The target was the iron donor protein CyaY from Alphaproteobacteria, a bacterial relative of frataxin associated with iron-sulfur cluster assembly. The chain shown may be one domain of it.

Target sequence: MHISKRAEIEINKIFDWCEENDFDDVDIHGQELVLNNAKGTYQINYHGVTQQIWVSTPVTGAHHFEYMDGDWVSTRDKDKRLWALIEDELSL

The binder was a 90-residue helical miniprotein.

Starting design: NNNELSNEEDELEELLLILAIEESIDWVKGMVSAKGTEEAVEERLEDLREIHDEYKKHAEPFDNEYIKELLEEFKELIKKVKEQLEELKQ

Backbone model:
């Protein structure tokens, strides 16, 4: 499976998770998800040239994730995973 | 022949660099209007400076005016993120 398709699937899963958890200001356009809440603006994009998912949050800033061995792993911290960041920052 | 293949590889590399810078410009435009904590904006700024330096390095072999225009636009957007940080610091 192409990495771009894996990324699209993952971003759609994040969108579905947001809807299941009643986030009411979330939009998805192609390979970009934008969410706004009381903390600020979250951006989640697939960047095709690097083949990475890039995340910007109002709490911790910029993160880059690459696909490795079935998971999206931070390029700067091998212990940091995409879903851990999402759940940690969007959990109440 | 060999020169023909090398020219095609250089043209592809140049195109990929253009696309990468354009994707990054769209990315940072979202950041300029995005709220965040001082710590988050500092991290965004450091990330963007690193990305800009990398693009500038990869652009050196091409001497391409469009790439230079894209890098200048990216740099101007980075300045807006820096202004956001300075406003947060008061």
């Amino acid at each position: 499976m192409h990495i771009s398709k894996r990324a699209e699937i993952e971003i759609n899963k994040i969108f579905d998770w947001c809807e299941e958890n009643d986030f009411d200001d979330v939009d998805i356009h192609g390979q970009e998800l934008v969410l706004n809440n009381a903390k600020g603006t979250y951006q989640i994009n697939y960047h095709g040239v690097t083949q990475q998912i890039w995340v910007s949050t109002p709490v911790t800033g910029a993160h880059h994730f690459e696909y490795m061995d079935g998971d999206w792993v931070s390029t700067r911290d091998k212990d940091k995973r995409l879903w851990a960041l999402i759940e940690d920052e969007l959990s109440l | 022949n060999n020169n023909e293949l090398s020219n095609e590889e250089d043209e592809l590399e140049e195109l990929l660099l253009i696309l990468a810078i354009e994707e990054s410009i769209d990315w940072v435009k979202g950041m300029v209007s995005a709220k965040g904590t001082e710590e988050a904006v500092e991290e965004r700024l450091e990330d963007l400076r690193e990305i800009h330096d990398e693009y500038k390095k990869h652009a050196e072999p091409f001497d391409n005016e469009y790439i230079k225009e894209l890098l200048e636009e990216f740099k101007e957007l980075i300045k807006k993120v820096k202004e956001q940080l300075e406003e947060l610091k008061q």

The site lay across neighboring strands of the target and the loops at their edges. The strands offered a mostly polar surface, including Q43, N45, H47, S56 and H64, with the broad aromatic ring of W54 among them. On one side was the loop from T57 to G61, and near it the positive charge of R76. In the starting design, helix 1 of the binder lay over the strands with W27 at its center, a short loop crossed near T41 and P58, and helix 2 ran past the T57–G61 loop toward H64 and R76.

All the structures and binding effects described here were calculated, and only experiments could confirm them. Each mutant was built from the best design so far and compared with it.

## Trial 1: A20P/E50Q

A20P was in helix 1 and E50Q in helix 2. Predicted affinity decreased. P20 still packed against the target's V49, as A20 had. At position 50, the salt bridge between E50 and the target's R76 was gone, and Q50 made only slight contact there. Binder residue E43 also lost its salt bridge with R76. The likely reason was charge: glutamine is polar but neutral, so it could not pair with arginine as glutamate had. The starting design remained the best design so far.

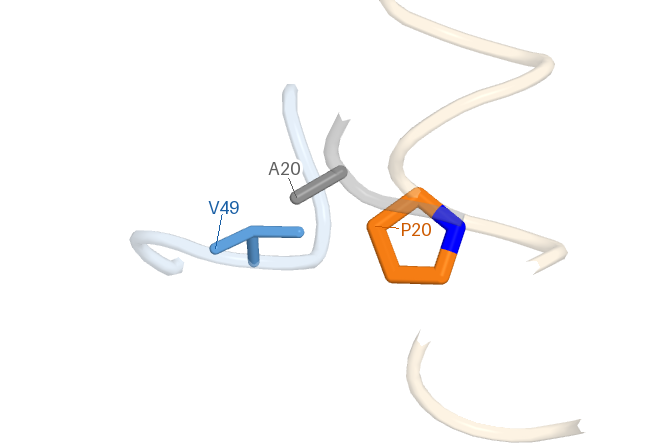
Close-up of A20P beside target residue V49, with the old side chain in gray, the new one in orange and the target in blue. The close-ups each come from a single predicted structure, whose polar contacts are dashed; only those that persist from model to model count as bonds in the text.

## Trial 2: A34D/E50D

A34D was in the loop after helix 1, and E50D returned to helix 2. The mutant showed a predicted loss. D34 kept the packing on the target's T41 and added hydrogen bonds to that residue's side chain and backbone. D50, however, held no steady contact with the target, whereas E50 had formed a salt bridge with R76. Aspartate carries the same charge on a shorter side chain, so reach may have been the problem. The starting design was kept.

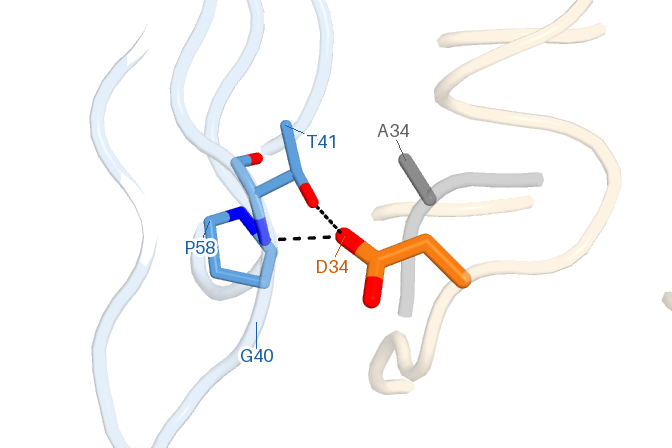
Close-up of A34D with target residues G40, T41 and P58.

## Trial 3: A34T/K35I/D47S

Two loop substitutions, A34T and K35I, were joined by D47S in helix 2. The predicted loss was large, and the model no longer placed the binder with confidence, so no new contacts could be read. Before the change, A34 packed on T41, K35 touched the target only lightly, and D47 packed on A62, H64 and R76, with a hydrogen bond to H64 and a salt bridge to R76. Serine has no charge to offer R76, which may have contributed, but the three substitutions could not be separated. The mutant was set aside.

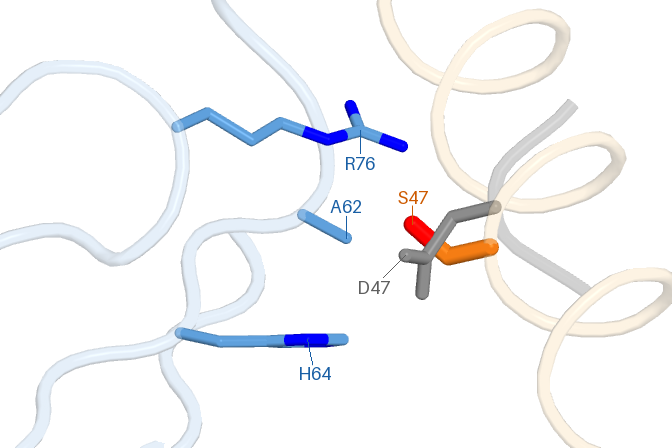
Close-up of D47S with target residues A62, H64 and R76.

## Trial 4: W27E/D47Q

W27E changed the middle of helix 1, and D47Q changed helix 2. Predicted affinity decreased sharply, without a reliable placement for the mutant. W27 had packed across Q43, N45, H47, W54, V55 and S56, and its backbone had bonded to Q43. Glutamate would have replaced a broad aromatic surface with a smaller, charged group, a plausible reason for the loss. D47Q also removed the charge facing R76, so the blame could not be divided. The starting design stayed in place.

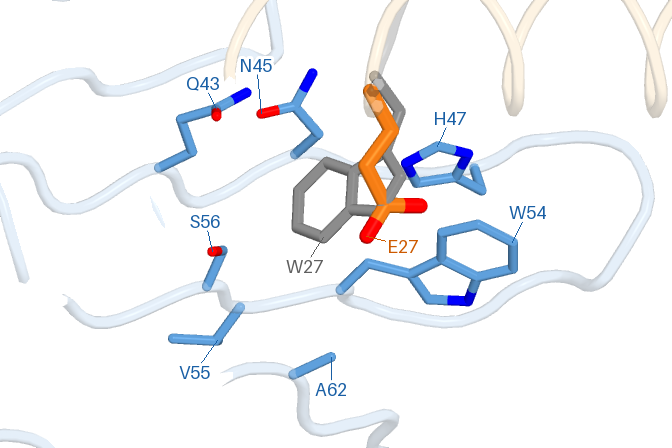
Close-up of W27E, laid onto the earlier design's pose, with target residues Q43, N45, H47, W54, V55, S56 and A62.

## Trial 5: M31Q/A34S/A40P

M31Q lay near the end of helix 1, A34S in the loop and A40P at the start of helix 2. Together they brought a large predicted loss, and the modelled complex was too uncertain to interpret. Earlier, M31 had bonded to Q43 through its backbone, A34 had packed on T41, and A40 had packed on P58, V59 and T60. Proline is bulkier and more rigid than alanine, which may have suited the A40 position poorly, but any of the three could have mattered. Nothing was carried forward.

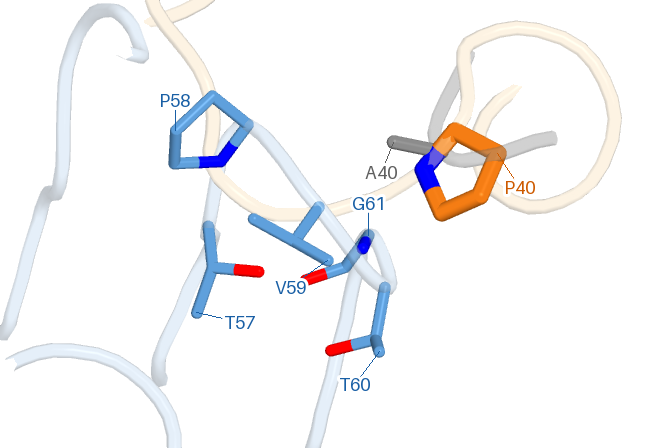
Close-up of A40P, laid onto the earlier design's pose, with target residues T57, P58, V59, T60 and G61.

## Trial 6: G36I/E43L

G36I was in the loop and E43L in helix 2. The predicted loss was again large, with no dependable pose. G36 had only grazed P58, while E43 had packed on G61 and formed a salt bridge with R76. Leucine can make neither a salt bridge nor a side-chain hydrogen bond, so lost polarity at 43 was one possible cause. The bulk added at 36 was another. The starting design remained the reference.

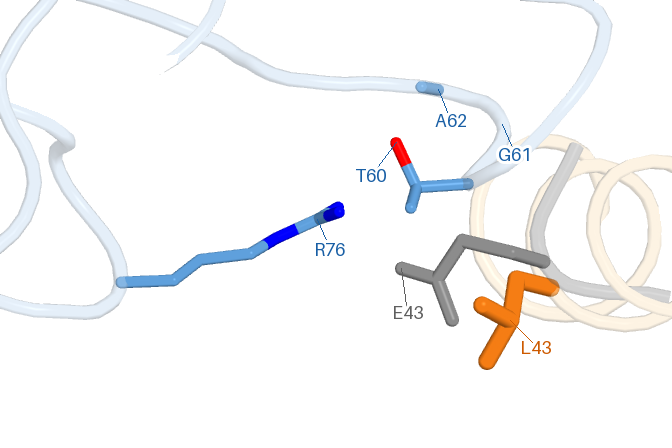
Close-up of E43L, laid onto the earlier design's pose, with target residues T60, G61, A62 and R76.

## Trial 7: S24T/D26H

Both substitutions were in helix 1. Predicted affinity increased, and S24T/D26H became the best design so far. S24 had scarcely met W54; T24 packed on it and hydrogen-bonded to H47. D26 had made no steady contact, whereas H26 formed a hydrogen bond with the target's E32. Replacing an acid with histidine near an acidic residue probably removed an unfavorable charge pairing. The two changes were made together, so their shares remained unknown.

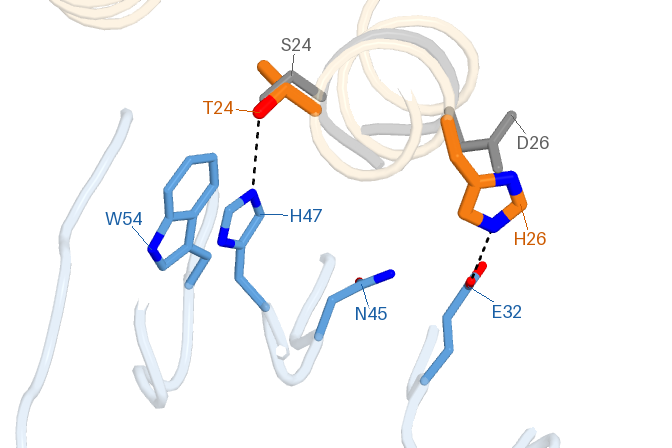
Close-up of S24T and D26H with target residues E32, N45, H47 and W54.

## Trial 8: W27F/E43S/K82E

W27F was in helix 1, E43S in helix 2 and K82E in helix 3. The mutant showed a predicted gain and was carried forward. F27 kept the backbone bond to Q43 and packed on Q43, N45, W54, V55 and S56, though contact with H64 was lost. S43 gave up the salt bridge with R76 but hydrogen-bonded to the backbone of T60 and A62 and still packed on G61. K82 had no steady contact before or after its change. Phenylalanine probably sufficed because it kept an aromatic face on the strands, but the gain belonged to the set.

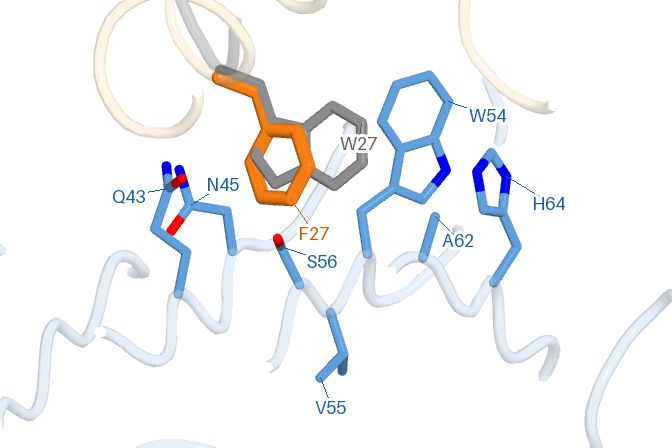
Close-up of W27F with target residues Q43, N45, W54, V55, S56, A62 and H64.

## Trial 9: A40R/I51V

Both substitutions were in helix 2. A large predicted loss followed, and the pose was not trustworthy. A40 had packed on P58 and V59, and I51 on W54. Arginine is far larger than alanine, so crowding beside the loop was a reasonable suspicion, while valine would have offered W54 a slightly smaller surface. The previous best design was retained.

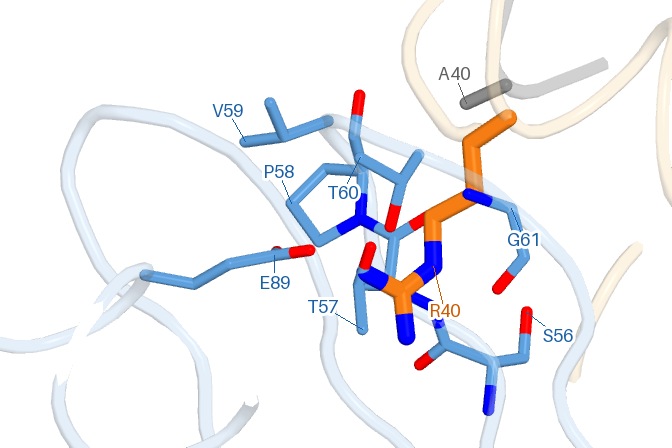
Close-up of A40R, laid onto the earlier design's pose, with target residues S56, T57, P58, V59, T60, G61 and E89.

## Trial 10: L19Y/K35E/D47N

L19Y was in helix 1, K35E in the loop and D47N in helix 2. Predicted affinity fell by a large margin. N47 kept its packing on A62 and its hydrogen bond to H64 but lost the salt bridge with R76, as expected for a neutral side chain. Positions 19 and 35 made only light contacts throughout. Elsewhere, E23 lost contacts with H47 and V49, and T37 lost its hydrogen bond to the backbone of P58. The earlier design stood.

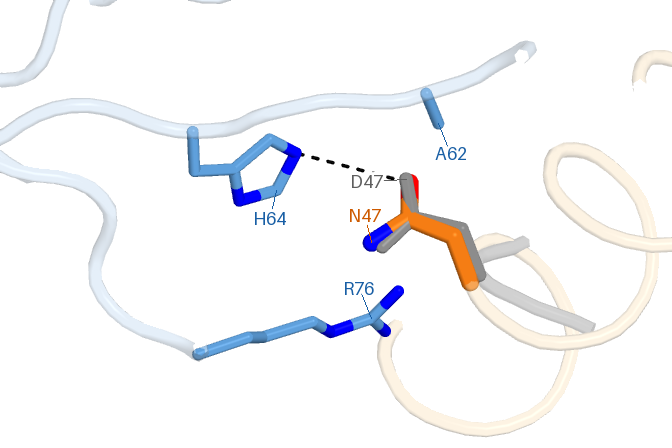
Close-up of D47N with target residues A62, H64 and R76.

## Trial 11: H26Y/Y55F

H26Y was in helix 1 and Y55F in helix 2. The result was a predicted loss. Y26 still packed on E32 and hydrogen-bonded to it, just as H26 had. F55 gave up the faint contacts Y55 had made with H47 and W54, and A20 lost its backbone bond to H47. These modest differences did not clearly explain the result. The best design so far did not change.

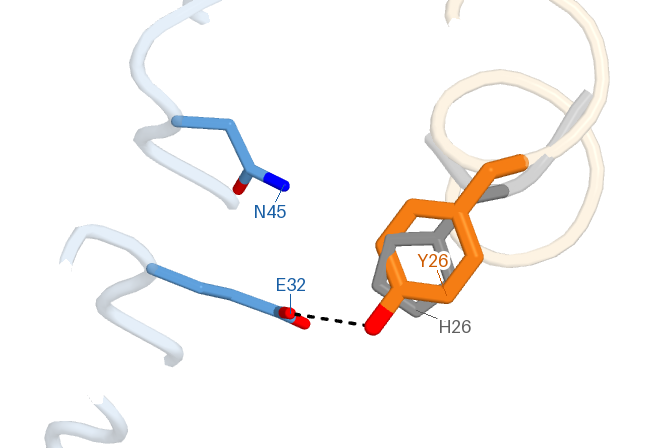
Close-up of H26Y with target residues E32 and N45.

## Trial 12: A20M/E23S

These substitutions sat close together in helix 1. The predicted loss was large. M20 kept its packing on V49, but the backbone bond from position 20 to H47 disappeared. S23 still packed on H47, yet it lost the hydrogen bonds E23 had made to the backbone of G48 and V49. Serine's shorter side chain probably could not reach them, though A20M may have contributed. Neither substitution was kept.

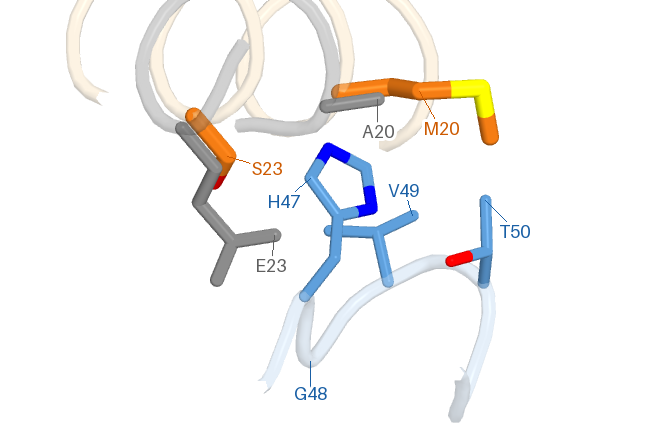
Close-up of E23S and A20M with target residues H47, G48, V49 and T50.

## Trial 13: L16M/D47Y

L16M was in helix 1 and D47Y in helix 2. Predicted affinity decreased. M16 packed on V49, which L16 had barely met. Y47 still packed on A62, H64 and R76 but lost both the hydrogen bond to H64 and the salt bridge with R76. Tyrosine brought size without a negative charge, which may be why its packing did not compensate. The mutant was not carried forward.

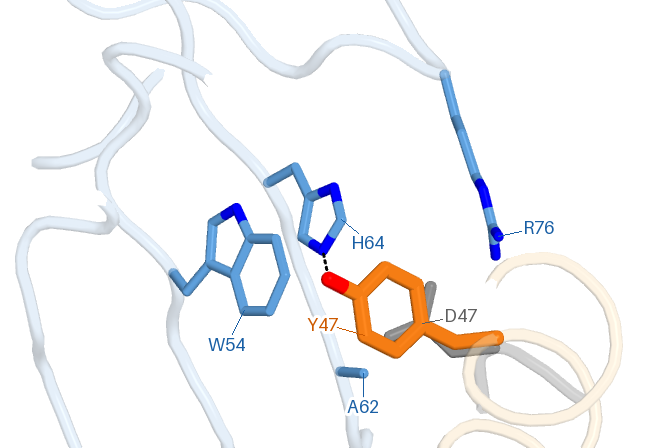
Close-up of D47Y with target residues W54, A62, H64 and R76.

## Trial 14: K35Q/A40F/D47N

K35Q was in the loop, with A40F and D47N in helix 2. The mutant suffered a large predicted loss and had no reliable pose. The contacts at stake were A40's packing on P58 and V59 and D47's polar and charged links to H64 and R76. A large phenylalanine beside the loop and a neutral residue facing R76 were both plausible causes, and this trial could not separate them. The reference design was unchanged.

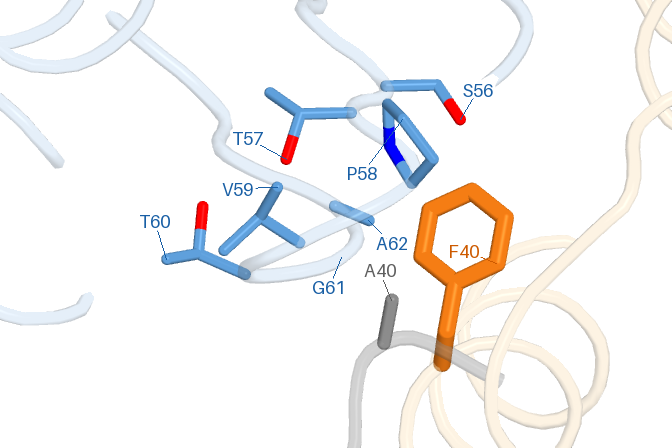
Close-up of A40F with target residues S56, T57, P58, V59, T60, G61 and A62.

## Trial 15: T24V/A40V

T24V was in helix 1 and A40V in helix 2. Predicted affinity dropped heavily. V24 still packed on W54 but could not replace T24's hydrogen bond to H47, since its side chain is nonpolar. V40 packed more widely, on P58, V59, T60 and G61, so extra contact there did not bring a gain. E23 also lost its hydrogen bonds to the backbone of G48 and V49. Both substitutions were dropped.

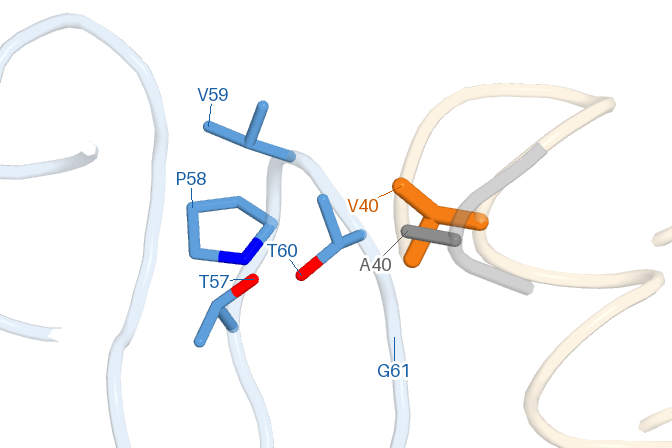
Close-up of A40V with target residues T57, P58, V59, T60 and G61.

## Trial 16: R44A/I51L

Both substitutions were in helix 2. The predicted loss was large. R44 had hydrogen-bonded to S56 and to the backbone of T57 while packing on G61; A44 only brushed A62. L51 packed on W54 as I51 had. Alanine's small, nonpolar side chain could not make arginine's hydrogen bonds, a likely source of much of the loss, although I51L was not tested alone. The best design so far remained in place.

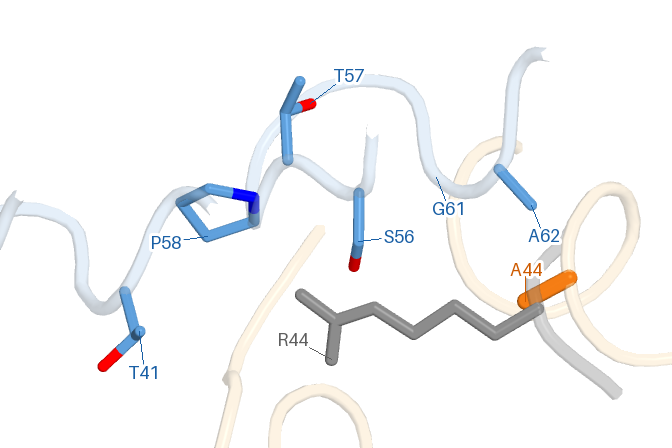
Close-up of R44A with target residues T41, S56, T57, P58, G61 and A62.

## Trial 17: G30N/G36A/E50L

G30N was in helix 1, G36A in the loop and E50L in helix 2. The mutant gave a predicted loss. N30 packed on Q43 and A36 on P58, both firmer contacts than the glycines had made. L50 lost even the light touch E50 had kept on R76, as might be expected of an uncharged side chain. Meanwhile, the backbone bond from M31 to Q43 and A34's packing on T41 were lost. The design was not adopted.

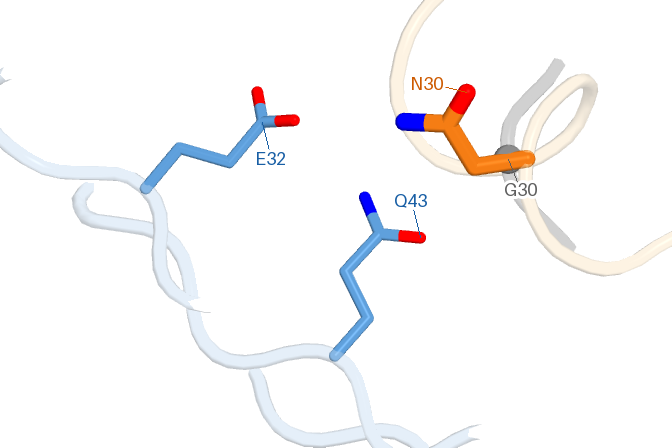
Close-up of G30N with target residues E32 and Q43.

## Trial 18: M31V/A40G

M31V was near the end of helix 1 and A40G at the start of helix 2. Predicted affinity increased, and the mutant became the best design so far. V31 kept the backbone bond to Q43. G40 lost A40's packing on P58 and V59 but gained a backbone-to-backbone hydrogen bond with V59. T37 then packed on V59, and R44 bonded to the backbone of T41. Glycine's lack of a side chain may have allowed a closer approach to the loop, though M31V could have shared in the gain.

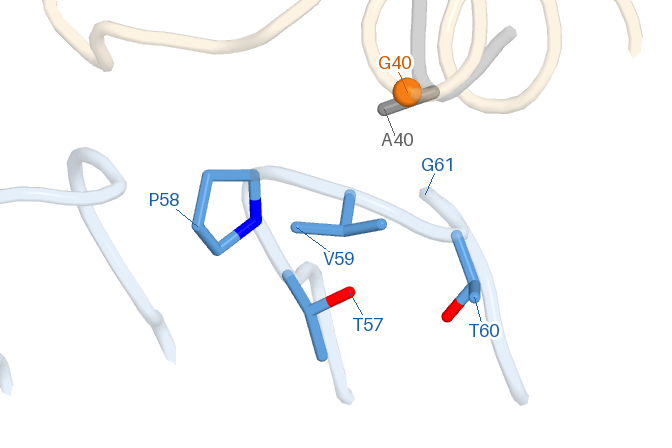
Close-up of A40G with target residues T57, P58, V59, T60 and G61.

## The final design

The last mutant was the overall best, with a large predicted gain over the starting design. It combined S24T, D26H, W27F, M31V, A40G, E43S and K82E.

Final sequence: NNNELSNEEDELEELLLILAIEETIHFVKGVVSAKGTEEGVESRLEDLREIHDEYKKHAEPFDNEYIKELLEEFKELIKKVEEQLEELKQ

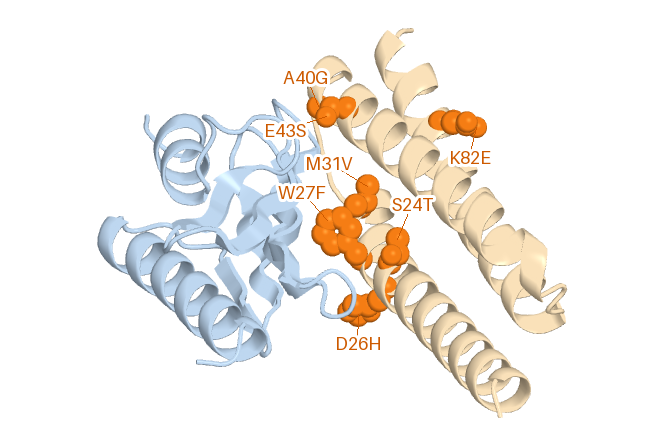
The whole final complex, with the target in pale blue, the binder in pale orange and the side chains that differ from the start shown as orange spheres.

## What this target wants from a binder

The predictions favored an aromatic residue at binder position 27, over Q43, N45 and W54; phenylalanine served in an improved design, while glutamate appeared in one that failed. Around it, they favored threonine at 24, able to meet both H47 and W54, and glutamate at 23, reaching the backbone of G48 and V49. Histidine at 26 suited E32, though tyrosine made similar contacts in a weaker design.

Beside the T57–G61 loop, the predictions favored very little bulk at position 40. Glycine appeared in the best design, while proline, arginine, phenylalanine and valine all appeared in losing ones. Serine at 43 and arginine at 44 supplied hydrogen bonds around the same loop.

Toward R76, negative charge was favored. Every replacement of D47 came with a predicted loss, as did every replacement of E50, including the shorter aspartate. These lessons remained tentative because every trial joined several substitutions. The predictions advised against neutral residues at 47 and 50, bulk at 40, and the loss of polar side chains at 23, 24 and 44. They also showed that added packing alone did not ensure a predicted gain.